Reshaping a nanobody against endoribonuclease L-PSP

We begin with a nanobody of 113 residues that has no settled place on its target: the prediction cannot say with confidence how it sits. That target is endoribonuclease L-PSP from Pseudomonadota. Every structure and every effect on binding discussed here is computed, and none is measured.

Here is the target: MNTIPLPQGNYRPAKRHADIIYTAGMTPRREGVLIQHGPVANDVPLSEYREAVMLACANAIAAAHSLLMPDEIVADVLSMTVFIASRSDFTAHAQLADYASDYLLERYGSAGIGARAAVGVISLPGSSPVEIQLVVAAGKASP

And here is the starting nanobody: QVQLQESGGGLVQAGGSLRLSCAASGNSSDLAVMGWYRQAPGKEREFVAAITLDSLTNYADSVKGRFTISRDNAKNTVYLQMNSLKPEDTAVYYCASLLGGYWGQGTQVTVSS

This is the structural model for those sequences.
């Protein structure tokens, strides 16, 4: 069931100004529960985190989608920031973030590929392995 | 190349139900966001509903609560379940690939009073 993620604190899941929608940082929660806990381990294949990265991205899209007008779509993904809880010697940030980029490419084509930062952090809320924040543009469905 | 084929239109009395289908083929990104539009006689084509590959949905206010859009990704088929139909729902209904910019040929829905 595709519902917007509930806030884990005093913030909104997304906020809109004109046609631009900013999401909160989203973790890979399904029905309120993290499907995976971190940090990302250097000795675990990256593919073990694929579902978590995709879900965090999907949660951010769902939050943005909740603020669309009835005849709008997510027309453009302008920015994606991928926060990765990792050891200081982890170096595969871009490869891990590519799971989210590939998710967006499949769903939005070239419009899903925007500016990106993939950065390591010491920790994330709830011991999440990843957190993703999006900035998107709403647009009318193209006839 | 995207191809869209609608089916399921017809004549129905007010208060009745119809289910439209749209069989789609094409590359995956062109089919990621699919929708239904309608055009009544003498009116412009208007948005009805849209659905993403992850089943996130949008509806026009005039149909919200009465119409349900869904999709079967294995079959590349999009559906519009239309309940509590009203004469003002009478129109040609078009399936659309919103990111690809493709339209089906349309299927007539006529709601008699």

Residues are numbered sequentially along each chain, without an antibody numbering scheme. Each mutant is built on, and compared with, the best design so far, which we call the reference.

Mutant 1. In the binder's CDR2 loop, p.Leu56Asn/p.Asn58Tyr ranks worse than the start. It trades a hydrophobic side chain for an amide, and an amide for an aromatic ring. Neither design is reliably placed, so contacts cannot explain the difference.

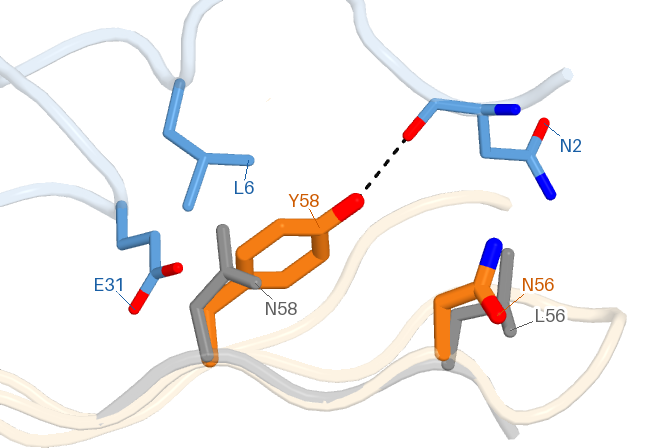
Close-up of p.Leu56Asn/p.Asn58Tyr, the old binder laid onto the new pose, with old side chains gray, new ones orange, and target Asn2, Leu6 and Glu31 blue. The close-ups each come from a single predicted structure, whose polar contacts are dashed; the text counts only contacts that most of the models share.

Mutant 2. With p.Thr52Gln, we get a predicted loss. A short, branched CDR2 side chain becomes a longer, flexible amide, and the placement remains uncertain.

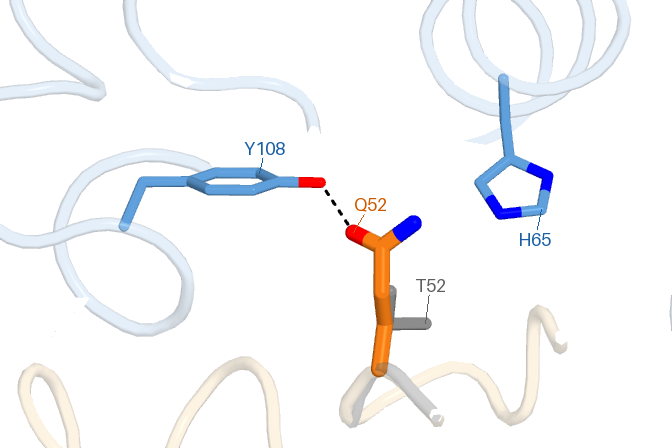
The substitution p.Thr52Gln, with target His65 and Tyr108.

Mutant 3. The substitution p.Asn58Ile is inferior by the score. Making this CDR2 position hydrophobic leaves us without a trustworthy interface to interpret.

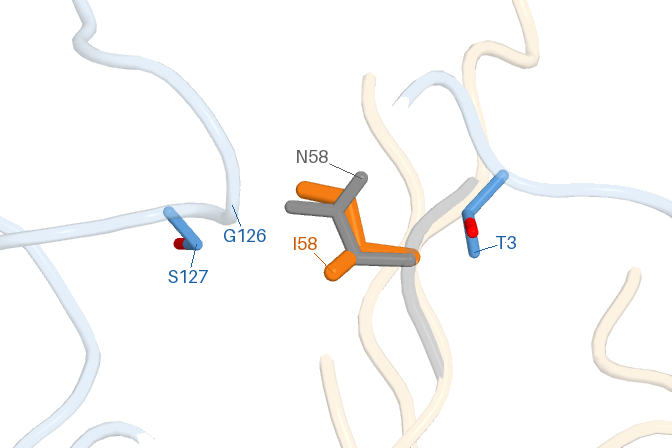
The old binder on the new pose for p.Asn58Ile, with target Thr3, Gly126 and Ser127.

Mutant 4. Next, p.Leu56Ala is predicted to be deleterious. Alanine removes most of the leucine's nonpolar surface, but with neither design clearly docked, we cannot say what that surface touches.

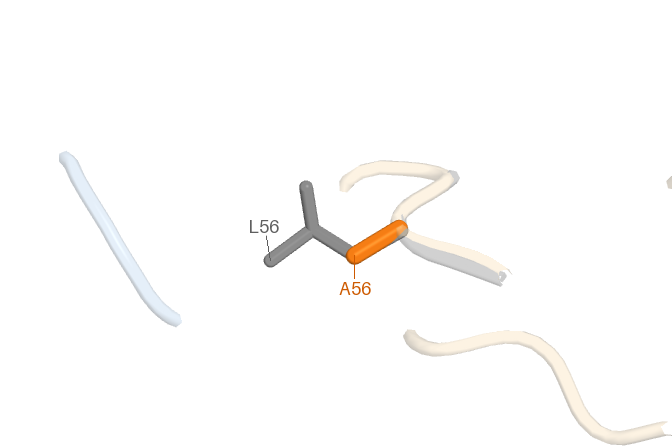
The old binder on the new pose for p.Leu56Ala, with no target residue near enough to draw.

Mutant 5. The pair p.Leu56Ile/p.Asn58Lys ranks worse. A leucine isomer and a positive charge in CDR2 leave the pose unresolved, and the starting design is still our reference.

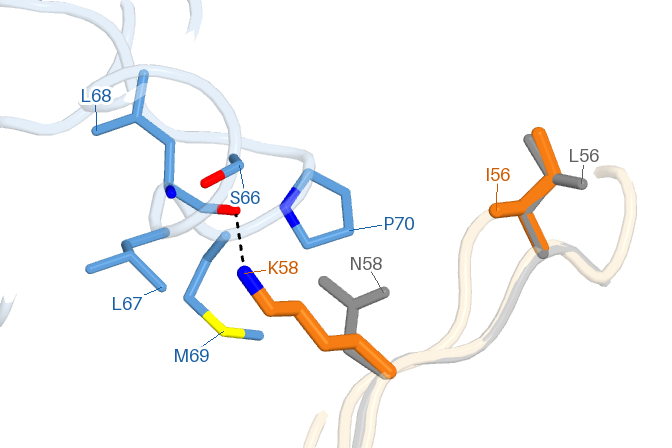
The old binder on the new pose for p.Leu56Ile/p.Asn58Lys, with target Ser66 through Pro70.

Mutant 6. In CDR1, p.Val33Asp brings a large predicted gain and becomes the reference. The binder now has a defined pose, yet its Asp33 only grazes target Ile73 and Tyr108. Such light contact does not explain the gain; perhaps replacing a hydrophobic side chain with a carboxylate favors this orientation indirectly.

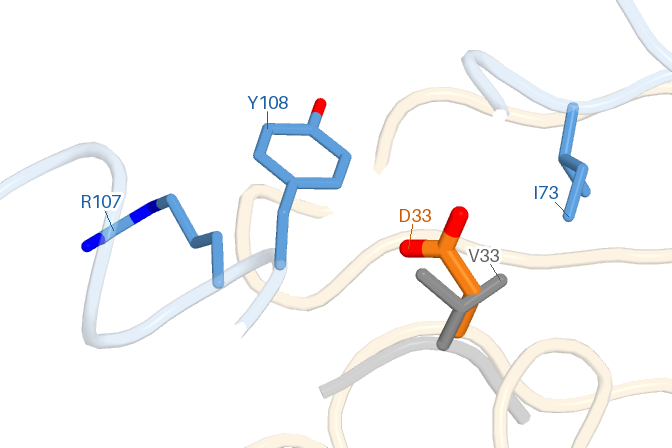
The substitution p.Val33Asp, with target Ile73, Arg107 and Tyr108.

Mutant 7. Together, p.Asp54Val/p.Ala96Ile rank far worse. In the reference, CDR2's Asp54 forms a salt bridge with target Arg107, a hydrogen bond to target Tyr103 and a backbone hydrogen bond to target Asn2. CDR3's Ala96 just brushes target Pro143. The mutant has no reliable pose. Valine cannot supply the carboxylate's interactions, and isoleucine may crowd its site, but we cannot separate the two effects.

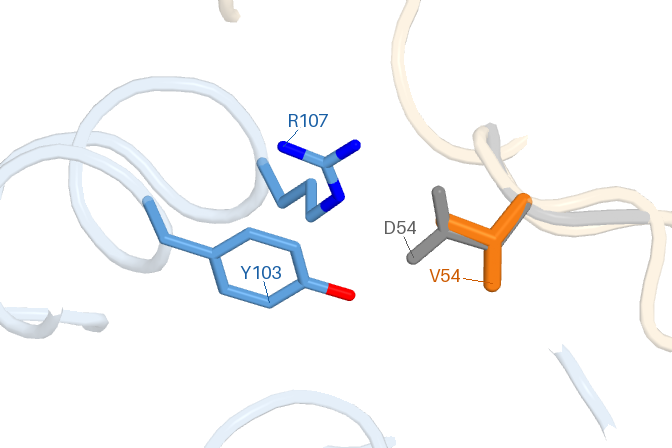
The p.Asp54Val site, with the mutant laid onto the earlier pose beside target Tyr103 and Arg107.

Mutant 8. For p.Asp54Phe/p.Thr57Asn, the prediction is a large loss. The binder gives up Asp54 along with Thr57, which lightly touches target His65, and its placement becomes uncertain. Either substitution could contribute.

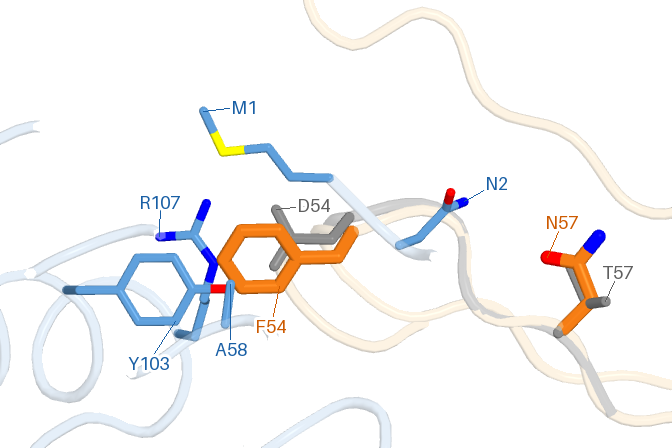
The pair p.Asp54Phe/p.Thr57Asn on the earlier pose, with target Asn2, Tyr103 and Arg107.

Mutant 9. On its own, p.Asp54Phe is predicted to destabilize the complex greatly. This substitution is therefore enough to unsettle the pose. The likely reason is that a bulky, uncharged ring replaces neither the salt bridge to target Arg107 nor the hydrogen bond to target Tyr103.

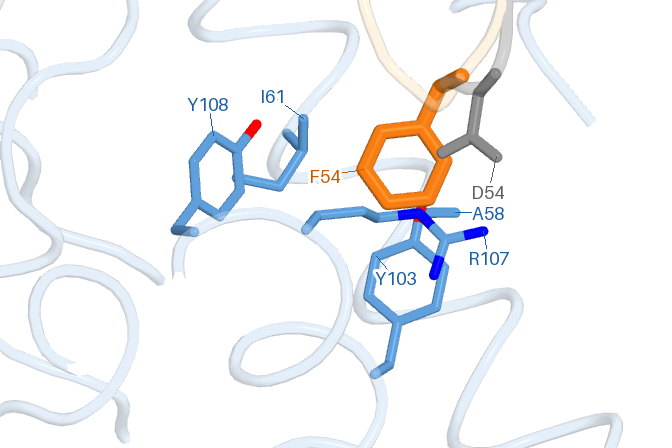
The substitution p.Asp54Phe on the earlier pose, with target Ile61, Tyr103, Arg107 and Tyr108.

Mutant 10. In CDR3, p.Leu98Ile ranks far better, and we carry it forward alongside Asp33. Both isomers rest against target Ile73 and Ala141, so the new contacts lie elsewhere. Binder Ser29 forms a backbone-to-backbone hydrogen bond with target Glu106, binder Phe47 meets target Ala141, and binder Asn58 bonds to the backbone of target Glu72. Moving the branch closer to the main chain may let the whole nanobody seat more snugly.

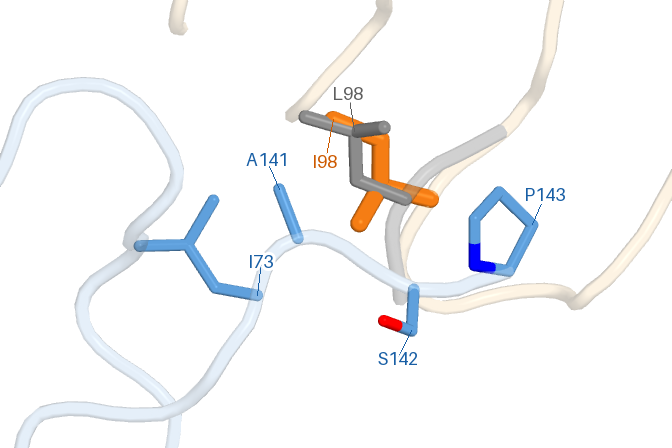
The substitution p.Leu98Ile, with target Ile73, Ala141, Ser142 and Pro143.

Mutant 11. The substitution p.Ser55Gly is predicted to be neutral, and the reference stands. CDR2's Ser55 only skims target Asn2, and glycine makes no lasting contact, which suggests that this side chain contributes little.

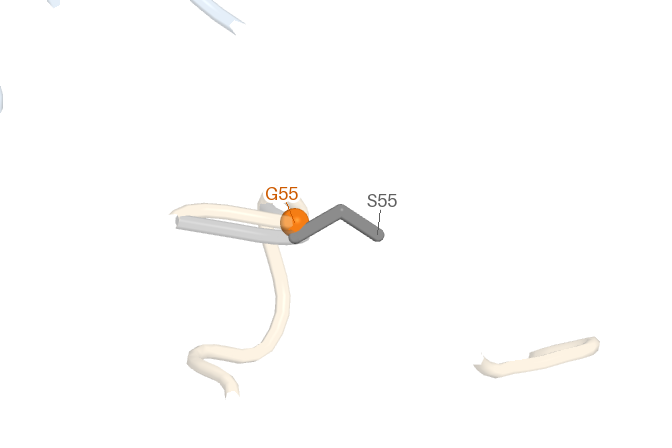
The substitution p.Ser55Gly, with no target residue within drawing distance.

Mutant 12. With p.Leu99Trp in CDR3, the design ranks worse. Leucine lies against target Ile73 and Tyr108; tryptophan keeps both and also reaches target Ala75 and Ala111. The contacts alone do not explain the loss, although the large ring may fit awkwardly. Touching more of the target need not help.

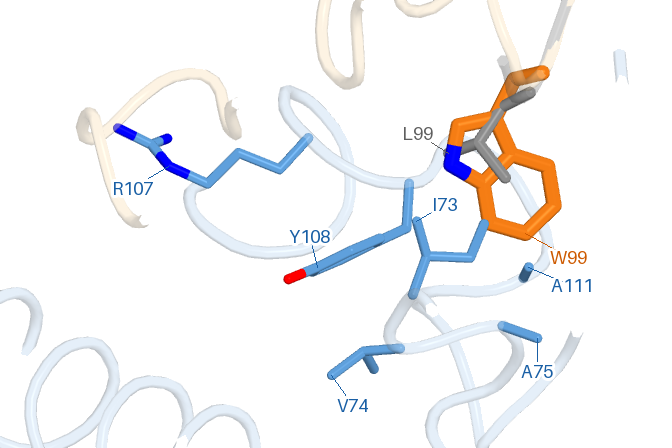
The substitution p.Leu99Trp, with target Ile73, Ala75, Tyr108 and Ala111.

Mutant 13. In CDR1, p.Ala32Ser is predicted to be strongly deleterious. Alanine nestles against target Arg107, whereas serine finds no steady partner. The pose shifts, and target Glu106 loses both its hydrogen bond with binder Ser29 and its packing with binder Leu53. A close, nonpolar fit here seems unable to accommodate an added hydroxyl.

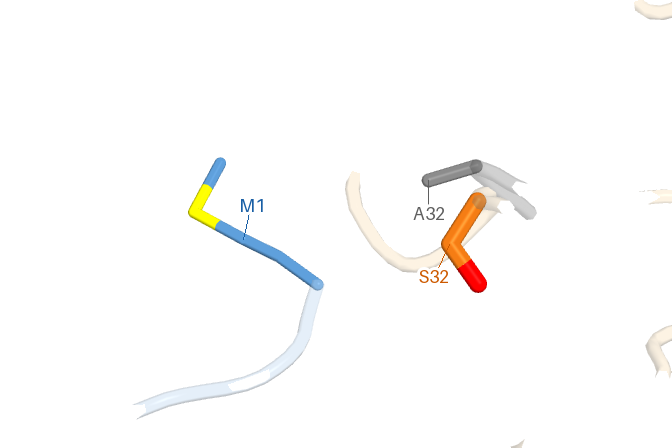
The old binder on the new pose for p.Ala32Ser, with target Met1.

Mutant 14. Now p.Asp54Asn, which is far inferior by the score. Aspartate engages target Tyr103 and Arg107, while the mutant has no dependable pose. Asparagine is about the same size and can still hydrogen-bond, so we can infer that the negative charge matters. Valine and phenylalanine lack it too.

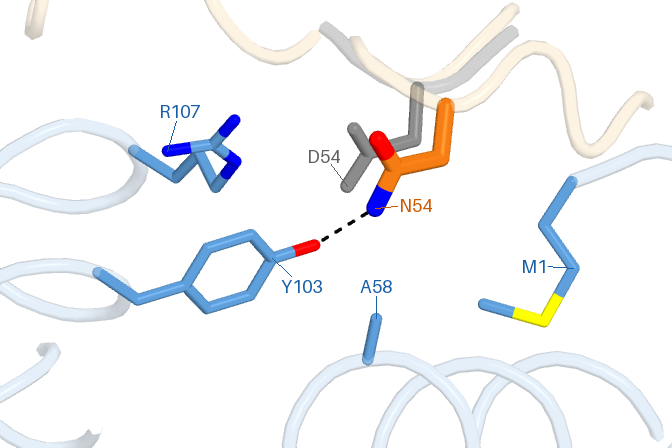
The substitution p.Asp54Asn, with target Met1, Ala58, Tyr103 and Arg107.

Mutant 15. Combining p.Ser28Tyr/p.Asn58Asp gives a large predicted loss. In the reference, binder Ser28 is in glancing contact with target Glu106, while binder Asn58 leans on target Pro70 and bonds to the backbone of target Glu72. The mutant cannot be placed with confidence. A carboxylate may be repelled near target Asp71 and Glu72, though the tyrosine could also be responsible.

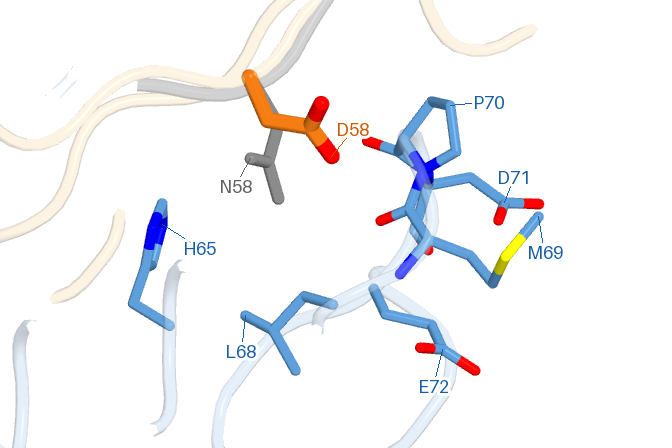
The p.Asn58Asp site on the earlier pose, with target His65 and Leu68 through Glu72.

Mutant 16. The CDR2 pair p.Leu53Thr/p.Asn58Gly ranks far worse. Binder Leu53 lies across target Glu106 and Arg107, and threonine offers less nonpolar reach. Glycine removes the side chain facing target Pro70 and Glu72. The pose becomes doubtful, and we cannot apportion the blame.

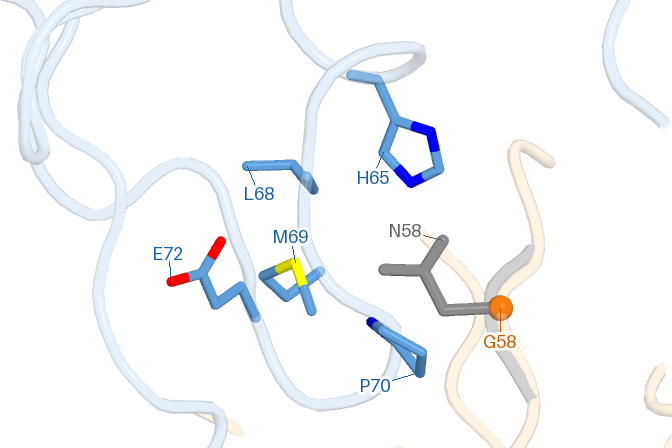
The p.Asn58Gly site on the earlier pose, with target His65, Met69, Pro70 and Glu72.

Mutant 17. The pair p.Thr57Ser/p.Leu99Arg is predicted to stabilize the complex and becomes the reference. Binder Thr57 has a backbone hydrogen bond to target Asn2, whereas serine merely brushes target His65. Binder Arg99 gives up leucine's contact with target Ile73, keeps that with Tyr108, and hydrogen-bonds to the target backbone at Val74 and Ala75. Elsewhere, binder Asp33 settles against target Ile73, and binder Ser28 and Asn58 gain bonds to the backbones of target Glu106 and Met69, respectively. Arginine plausibly suits this site because its stem can pack while its tip donates hydrogen bonds, but neither substitution is tested alone.

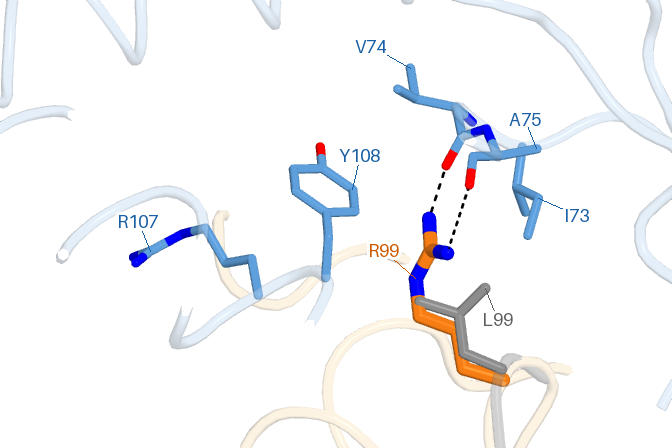
The p.Leu99Arg site, with target Ile73, Val74, Ala75 and Tyr108.

The best design overall thus carries p.Val33Asp/p.Thr57Ser/p.Leu98Ile/p.Leu99Arg. It ranks far better than the start, and its interface is predicted with confidence.

Here is its sequence: QVQLQESGGGLVQAGGSLRLSCAASGNSSDLADMGWYRQAPGKEREFVAAITLDSLSNYADSVKGRFTISRDNAKNTVYLQMNSLKPEDTAVYYCASIRGGYWGQGTQVTVSS

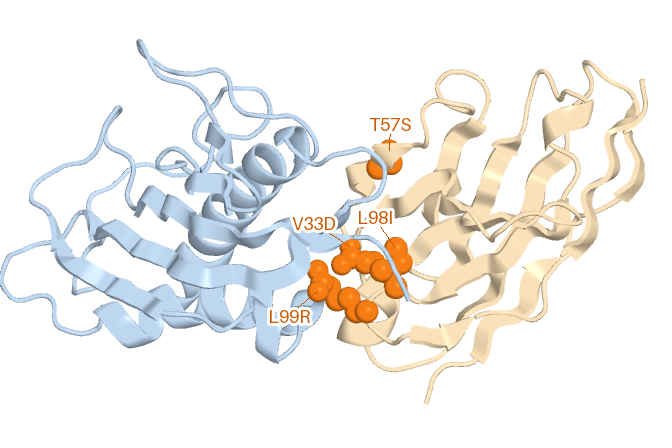
The whole final complex, with the target pale blue, the binder pale orange and the side chains that differ from the start as orange spheres.

So what does this target want? At its helix bearing Tyr103, Glu106 and Arg107, the predictions favor a negatively charged aspartate at binder position 54 and a small, nonpolar alanine at 32. Binder Leu53 adds packing there, and Ser28 and Ser29 add hydrogen bonds to the backbone.

Around the target strand containing Ile73, they favor aspartate over valine at binder position 33 and isoleucine over leucine at 98, the two large predicted gains. Arginine at 99 is favored in company with serine at 57. Binder Asn58 offers a neutral amide to the target backbone around Pro70, and binder Leu56 covers target Asn2, Ala62 and His65. The framework takes part as well: its aromatic Tyr37, Phe47 and Trp103, along with CDR3's Ala96, meet the target's tail at Ala141 and Pro143.

The predictions argue against removing the charge at binder position 54, adding a hydroxyl at 32 or placing tryptophan at 99. They also favor keeping binder Leu53, Leu56 and Asn58, although that evidence comes from paired substitutions or from designs without a settled pose.